User: The target is phosphoglucosamine mutase from Actinomycetes, possibly a single domain: MTVLPQELINVSVADKHAVAQAVSVKQAVADAEAELGERGRVLLRPSGTEQLVRVMVEATTLEAARGTAQRIADIVAKPLS

The starting antibody Fv is: VH: QVQLQESGPGLVKPSETLSLTCTVSGFLDDDYDYHWVRQAPGKGLEWLGVIFTDGMAFYNTPFTSRLTISVDTSKNQFSLKLSSVTAADTAVYYCARSDDTYFDHWGQGTLVTVSS VL: EIVLTQSPDFQSVTPKEKVTITCRASQSVINLLHWYQQKPDQSPKLLIKHASTLASGIPSRFSGSGSGTDFTLTINSLEAEDAATYYCQQGRRTPWTFGQGTKLEIK

Here is the predicted structure of the unmutated complex.
Amino acid sequence: MTVLPQELINVSVADKHAVAQAVSVKQAVADAEAELGERGRVLLRPSGTEQLVRVMVEATTLEAARGTAQRIADIVAKPLS
Amino acid sequence: QVQLQESGPGLVKPSETLSLTCTVSGFLDDDYDYHWVRQAPGKGLEWLGVIFTDGMAFYNTPFTSRLTISVDTSKNQFSLKLSSVTAADTAVYYCARSDDTYFDHWGQGTLVTVSS
Amino acid sequence: EIVLTQSPDFQSVTPKEKVTITCRASQSVINLLHWYQQKPDQSPKLLIKHASTLASGIPSRFSGSGSGTDFTLTINSLEAEDAATYYCQQGRRTPWTFGQGTKLEIK
Repeated sequence: MTVLPQELINVSVADKHAVAQAVSVKQAVADAEAELGERGRVLLRPSGTEQLVRVMVEATTLEAARGTAQRIADIVAKPLS
Repeated sequence: QVQLQESGPGLVKPSETLSLTCTVSGFLDDDYDYHWVRQAPGKGLEWLGVIFTDGMAFYNTPFTSRLTISVDTSKNQFSLKLSSVTAADTAVYYCARSDDTYFDHWGQGTLVTVSS
Repeated sequence: EIVLTQSPDFQSVTPKEKVTITCRASQSVINLLHWYQQKPDQSPKLLIKHASTLASGIPSRFSGSGSGTDFTLTINSLEAEDAATYYCQQGRRTPWTFGQGTKLEIK
């Protein structure tokens, strides 16, 4: 099985569910998916037990996976409003 | 109290595939993630990878070409296959569960020796 | 990859003494740094999660501190049963990594 390059970043947040539903975060995910194309994948999941959000990216290169994951993580880490 | 138990052959020949299964008591809980970690004799801990209950997996970089982690939620199991093994793959293999970013439960570990 | 460097690698200590073990991360891990104890022929055991939170059932003589890149595990009054190897682990980003370990022996 061929595994695409991957990156997962855990981000501490004040309210994991509010962040996951924020317009700015949803837009960042959509932009990243468009940039990565059909070979890439972006998943953003709140932690089940902690105020964390998991930013998960697969991409055709490790640089793209890391760069995209970090860019989304930075947006997720910003205070809402 | 969740329990994890590794099972599989303790001896594997060079160039063959190391195959282990971890059985989790109760059920594979969607709030947690499931990992393989190994420890060569006298050495430190080495993270191999994680699988989520939906089957998405992340691997440590040196292993991406020869390691596969899989999950079977109907059997409460997740598994490891490591192909093309050498003596450097001799280690105690642990399965573990993470609560978020830390391992809250570990299996007892199983020694796998790679030898002719 | 985030490298975790522990210090010291080895320490021989007298019961009742205070022991300090450090872990330095090559990049910030915020507070996603955790500590484990491993006795010979046993699985690792969680001691401290999120840098400073004591895990369930762990004696209060253990404590953790730090954030970002510099972390400390402290054993305030060492007991004979604390002879073990101690590891830090980060879960900030994949690949998850462990420190090289610190072995404590009792004099």

Where do they meet?

Model: The modelled site covers the target strand from Gln6 to Asn10, neighbouring strands bearing Arg45, Arg54 and Met56, and the loop from Ser47 to Glu50. Target residues have no prefix; H: and L: mark the antibody's heavy and light chains, each numbered sequentially. All structures and binding changes here are computed, and none is confirmed by measurement.

User: Is the H:Asp33Tyr design a tighter or looser binder than the start?

Model: Looser, by prediction. H:Asp33 in CDR-H1 forms a salt bridge with Arg54, which neutral tyrosine cannot do. The new ring cannot be placed reliably, so its contacts are unknown.

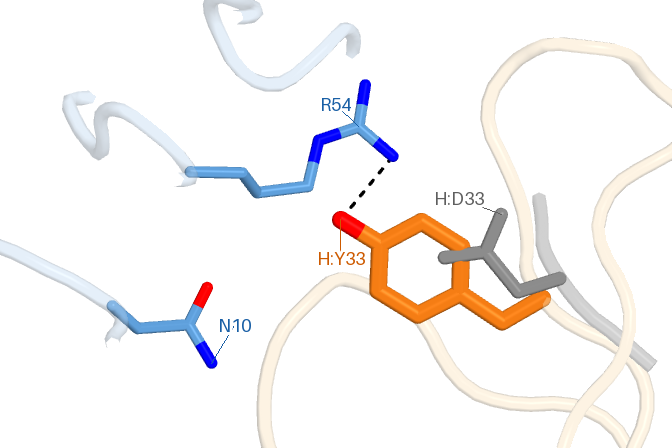
H:Asp33Tyr near Asn10 and Arg54, with the old side chain gray, the new one orange and target residues blue. These views use one predicted model apiece and draw its polar contacts as dashes; the text counts only contacts that most of the models share.

User: How is binding affected by H:Asp31Gln?

Model: Hardly at all, as modelled. This CDR-H1 aspartate only grazes Gly48, and glutamine merely brushes Gly48 and Thr49.

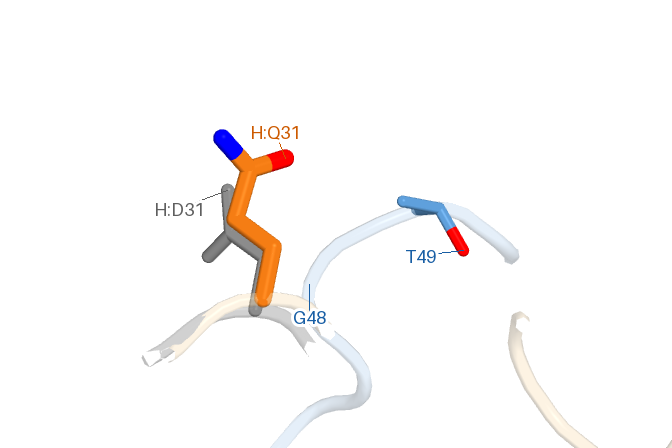
H:Asp31Gln beside Gly48 and Thr49.

User: Is H:Phe58Leu an improvement or a regression?

Model: A predicted regression. Both side chains rest against Gln6, Leu8 and Met56 from CDR-H2, but leucine probably covers this largely nonpolar patch less fully.

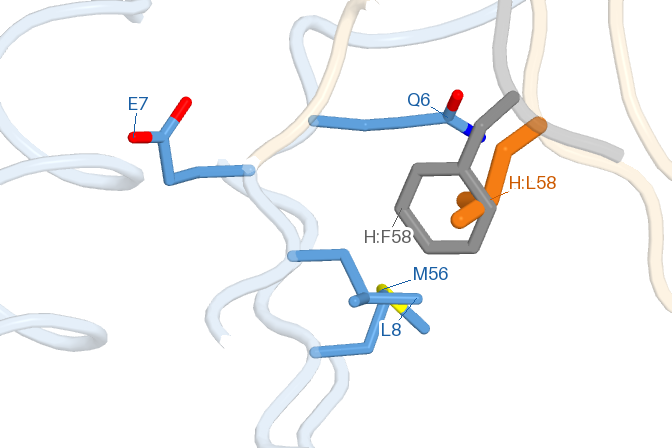
H:Phe58Leu with Gln6, Glu7, Leu8 and Met56.

User: Describe how the H:Phe58Val design binds compared with the start.

Model: It is expected to bind far more weakly. Valine's placement is uncertain, but it is smaller still, consistent with the patch needing a broad side chain.

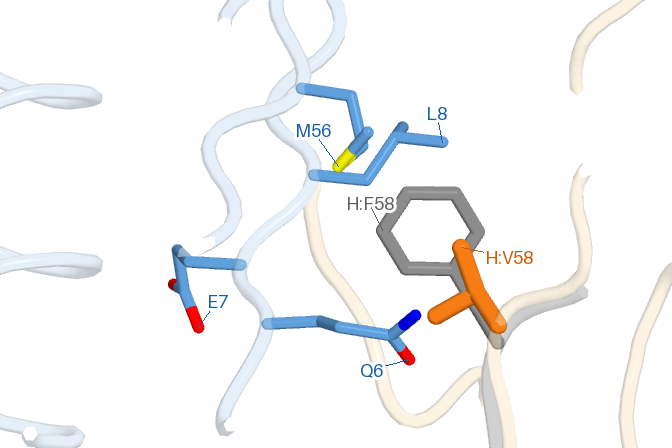
H:Phe58Val with Gln6, Glu7, Leu8 and Met56.

User: Does H:Asp54Met leave binding unchanged?

Model: No, computed binding goes down. CDR-H2 trades a salt bridge with Arg45 for a glancing touch on Leu43. H:Phe58 gains contact with Glu7, apparently too little to compensate.

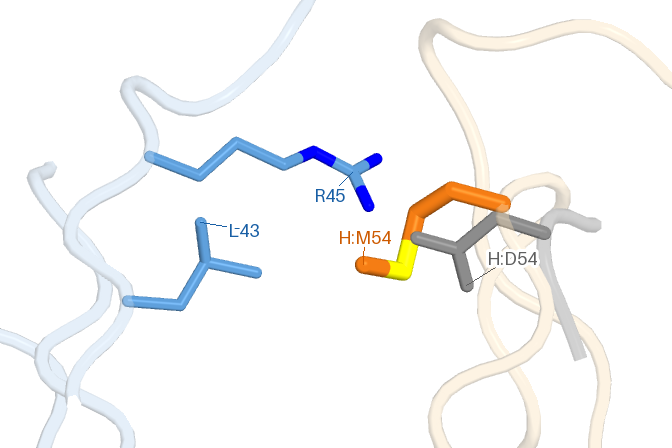
H:Asp54Met near Leu43 and Arg45.

User: Does the H:Met56Leu design bind less or more avidly?

Model: Far more avidly, by prediction, making it the best design so far. In CDR-H2, methionine lies against the target's Arg41, Leu43 and Met56, while leucine keeps only Met56. Elsewhere, H:Phe58 reaches Glu7, and the charge of H:Asp99 no longer sits close to Glu50. The less flexible leucine may settle more easily, but the contacts do not clearly explain so large a gain.

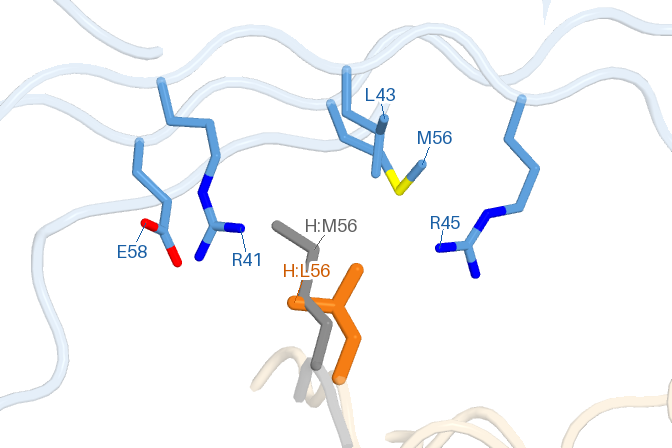
H:Met56Leu among the target's Arg41, Leu43 and Met56.

User: Relative to that design, is binding tighter or looser with L:Thr94Leu?

Model: Much looser, as modelled. This CDR-L3 threonine hydrogen-bonds to Glu7 and the Leu8 backbone. Leucine retains the packing and backbone pairing with Leu8 but has no hydroxyl for those two bonds, a likely cause. H:Tyr59 also loses its bond to Gln6, and H:Asp99 again approaches Glu50.

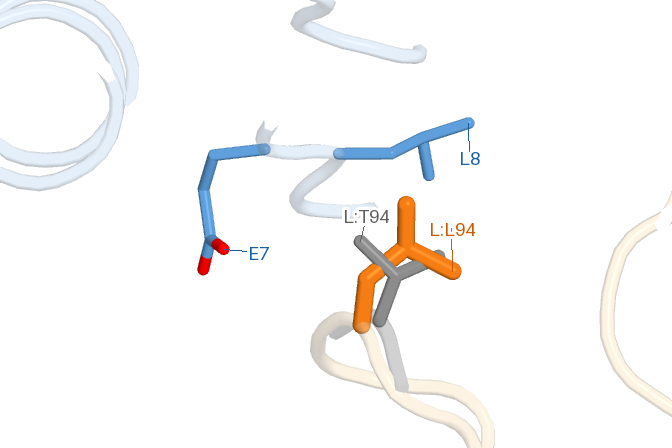
L:Thr94Leu beside Glu7 and Leu8.

User: How does H:Asp100Ser affect binding?

Model: Positively, by prediction, so it joins H:Leu56 in the best design so far. The CDR-H3 aspartate presses against Leu52 and the likewise negative Glu50. Serine instead hydrogen-bonds to Ser47 and, through its backbone, Asn10. Exchanging repulsion for hydrogen bonds plausibly helps. CDR-H1 also gains contact with Gly48 and Thr49, although H:Phe52 leaves Met56 and H:Asp99 nears Glu50.

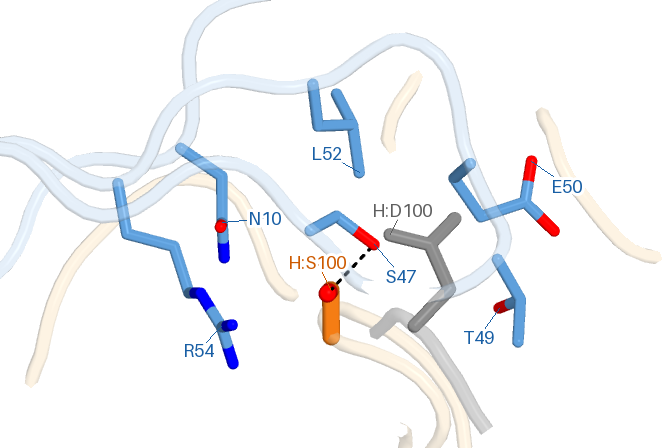
H:Asp100Ser with Asn10, Ser47, Glu50 and Leu52.

User: Is L:Arg92His an improvement or a regression over the best design so far?

Model: Neither; predicted binding is on par. Contact with Ile9 goes, but both hydrogen bonds to Asn10 remain, suggesting that this CDR-L3 position does not depend on arginine's length.

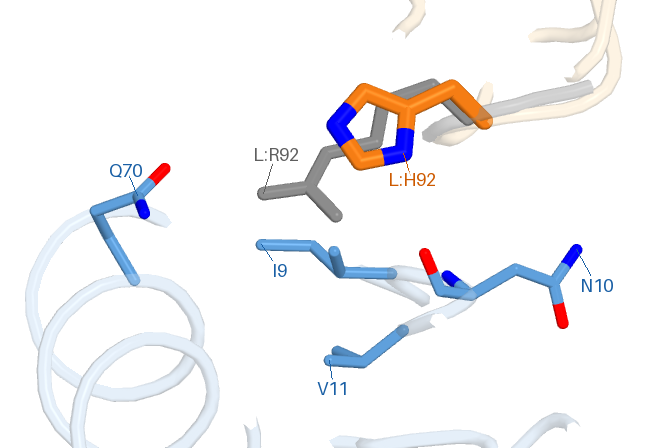
L:Arg92His near Ile9 and Asn10.

User: Describe how the H:Tyr32Phe design compares.

Model: It is expected to bind about as well. This CDR-H1 ring's contact with Thr49 fades to a light touch, while H:Phe52 regains Met56. The hydroxyl seems dispensable.

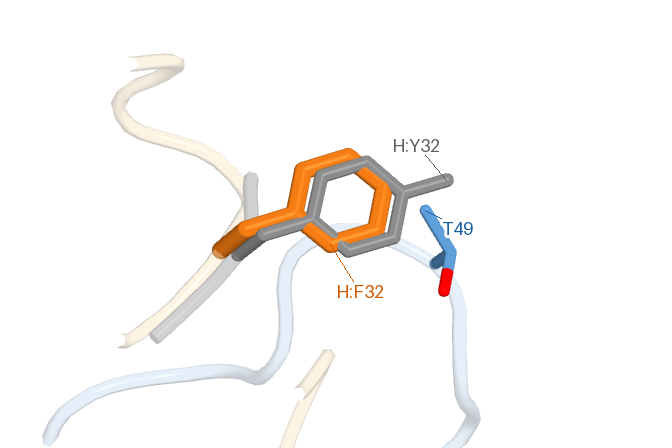
H:Tyr32Phe beside Thr49.

User: Does H:Ser100Glu leave binding unchanged?

Model: No, modelled binding drops. Glutamate bonds to Ser47 and Thr49 and lies against Glu50 and Leu52, but the backbone bond to Asn10 disappears. CDR-H1 also loses its packing against Gly48 and Thr49, as does H:Phe52 against Arg45. As with aspartate here, an acid beside Glu50 is probably costly.

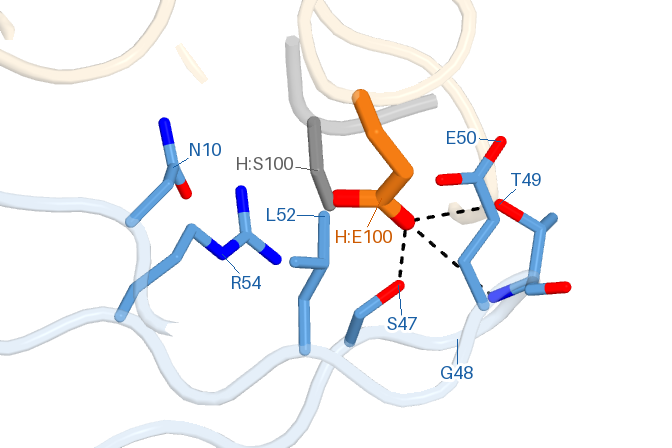
H:Ser100Glu with Asn10, Ser47, Thr49 and Glu50.

User: Does the H:Asp31Ser design bind less or more avidly?

Model: About equally, as computed. Aspartate now rests on Gly48 and Thr49, whereas serine scarcely reaches them, so this contact appears to contribute little.

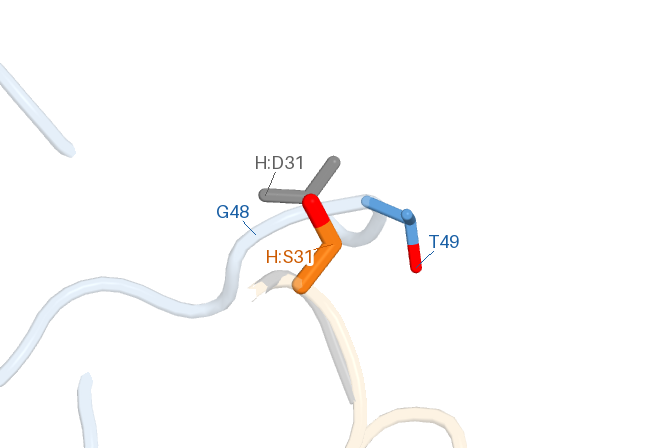
H:Asp31Ser beside Gly48 and Thr49.

User: Is the H:Asp99Asn design tighter or looser?

Model: Tighter, by prediction, and it becomes the best design so far. This CDR-H3 aspartate bonds to Ser47 and Thr49 but holds its charge near Glu50. Asparagine gives up those bonds and stays against Glu50 as a neutral residue, likely easing repulsion. H:Ser100 also gains a hydrogen bond to Arg54, and H:Phe52 returns to Met56.

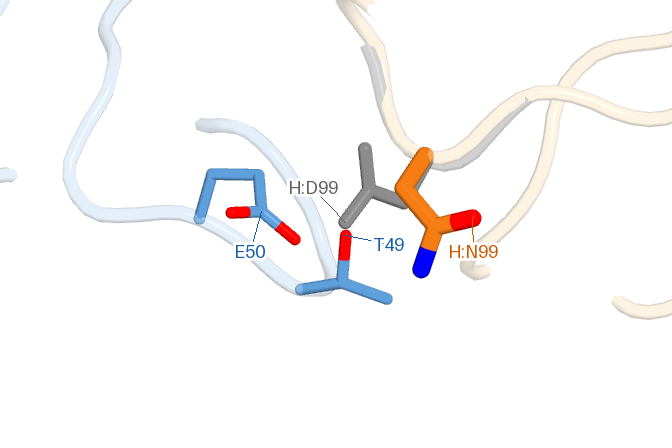
H:Asp99Asn near Thr49 and Glu50.

User: What does H:Tyr59Trp do to binding?

Model: Little is predicted to change. Both residues touch Val3 from CDR-H2 and bond to Gln6 through their backbone. Tryptophan's added packing against Gln6 brings no evident benefit.

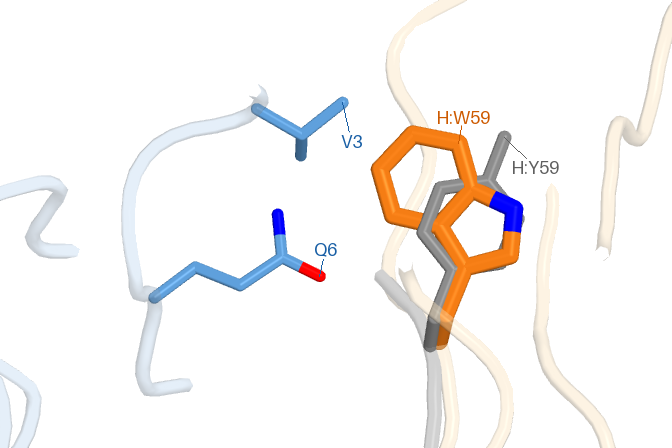
H:Tyr59Trp beside Val3 and Gln6.

User: Is H:Asp31Asn a step forward or back?

Model: Neither; computed binding stays level. Both side chains sit against Gly48, suggesting that the charge is unimportant here.

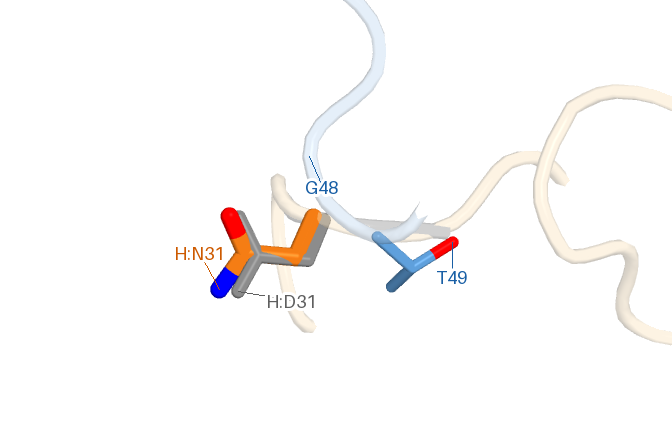
H:Asp31Asn beside Gly48 and Thr49.

User: Describe how the L:Arg93Trp design binds.

Model: Much like the best design so far, as modelled. In CDR-L3, tryptophan keeps arginine's contact with Ile9 and hydrogen bond to Gln70 but loses the Glu7 salt bridge. L:Arg92 also sheds contacts, while H:Asn99 gains a bond to Thr49, so the changes may offset one another.

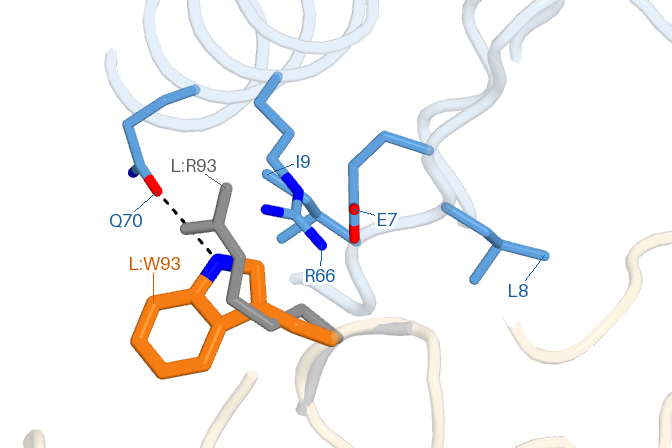
L:Arg93Trp with Glu7, Ile9 and Gln70.

User: Does H:Tyr102Phe leave binding unchanged?

Model: Yes, predicted binding is essentially unchanged. This CDR-H3 ring stays against Glu50, and the hydrogen bond lost with its hydroxyl seems to matter little.

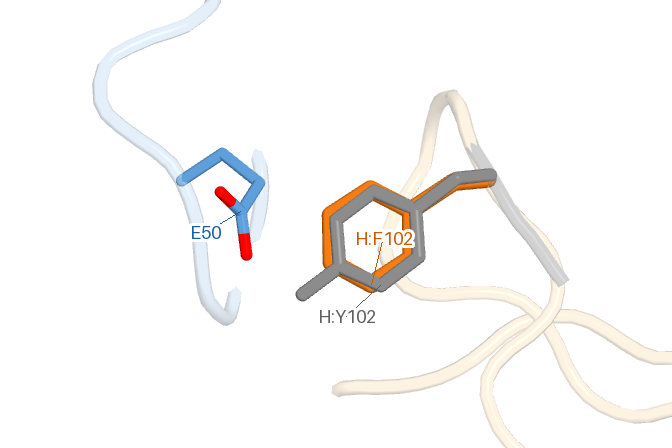
H:Tyr102Phe beside Glu50.

User: Which design is best overall?

Model: The one carrying H:Met56Leu, H:Asp100Ser and H:Asp99Asn. It is predicted to bind far better than the start, with a confidently modelled interface. Its sequence is: VH: QVQLQESGPGLVKPSETLSLTCTVSGFLDDDYDYHWVRQAPGKGLEWLGVIFTDGLAFYNTPFTSRLTISVDTSKNQFSLKLSSVTAADTAVYYCARSNSTYFDHWGQGTLVTVSS VL: EIVLTQSPDFQSVTPKEKVTITCRASQSVINLLHWYQQKPDQSPKLLIKHASTLASGIPSRFSGSGSGTDFTLTINSLEAEDAATYYCQQGRRTPWTFGQGTKLEIK

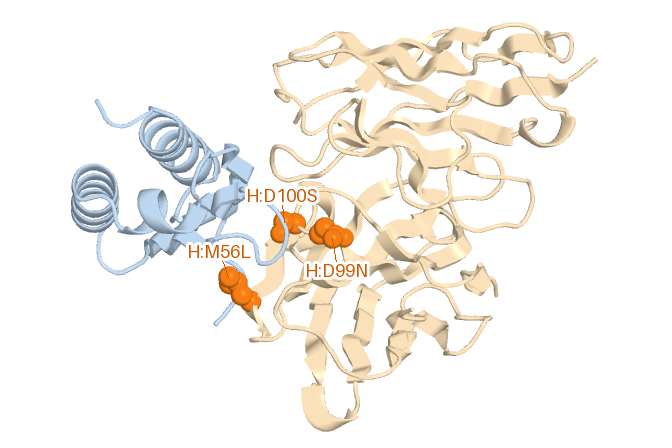
The final complex, with the target pale blue, the binder pale orange and side chains that differ from the start as orange spheres.

User: What does this target want from a binder?

Model: The predictions favor acids facing the target's arginines, with H:Asp33 at Arg54 and H:Asp54 at Arg45, but neutral polar residues, H:Asn99 and H:Ser100, along the loop bearing Glu50. Around the target's Leu8 and Met56, they favor the broad ring of H:Phe58 and leucine over methionine at H:56. CDR-L3 pairs with the backbone of Leu8 and Asn10, supported by the hydroxyl of L:Thr94.

Positions H:31, H:32, H:59, H:102, L:92 and L:93 tolerate the replacements tried, without predicted gain. The predictions argue against removing either heavy-chain salt bridge, shrinking H:Phe58, putting leucine at L:94, or placing an acid at H:99 or H:100.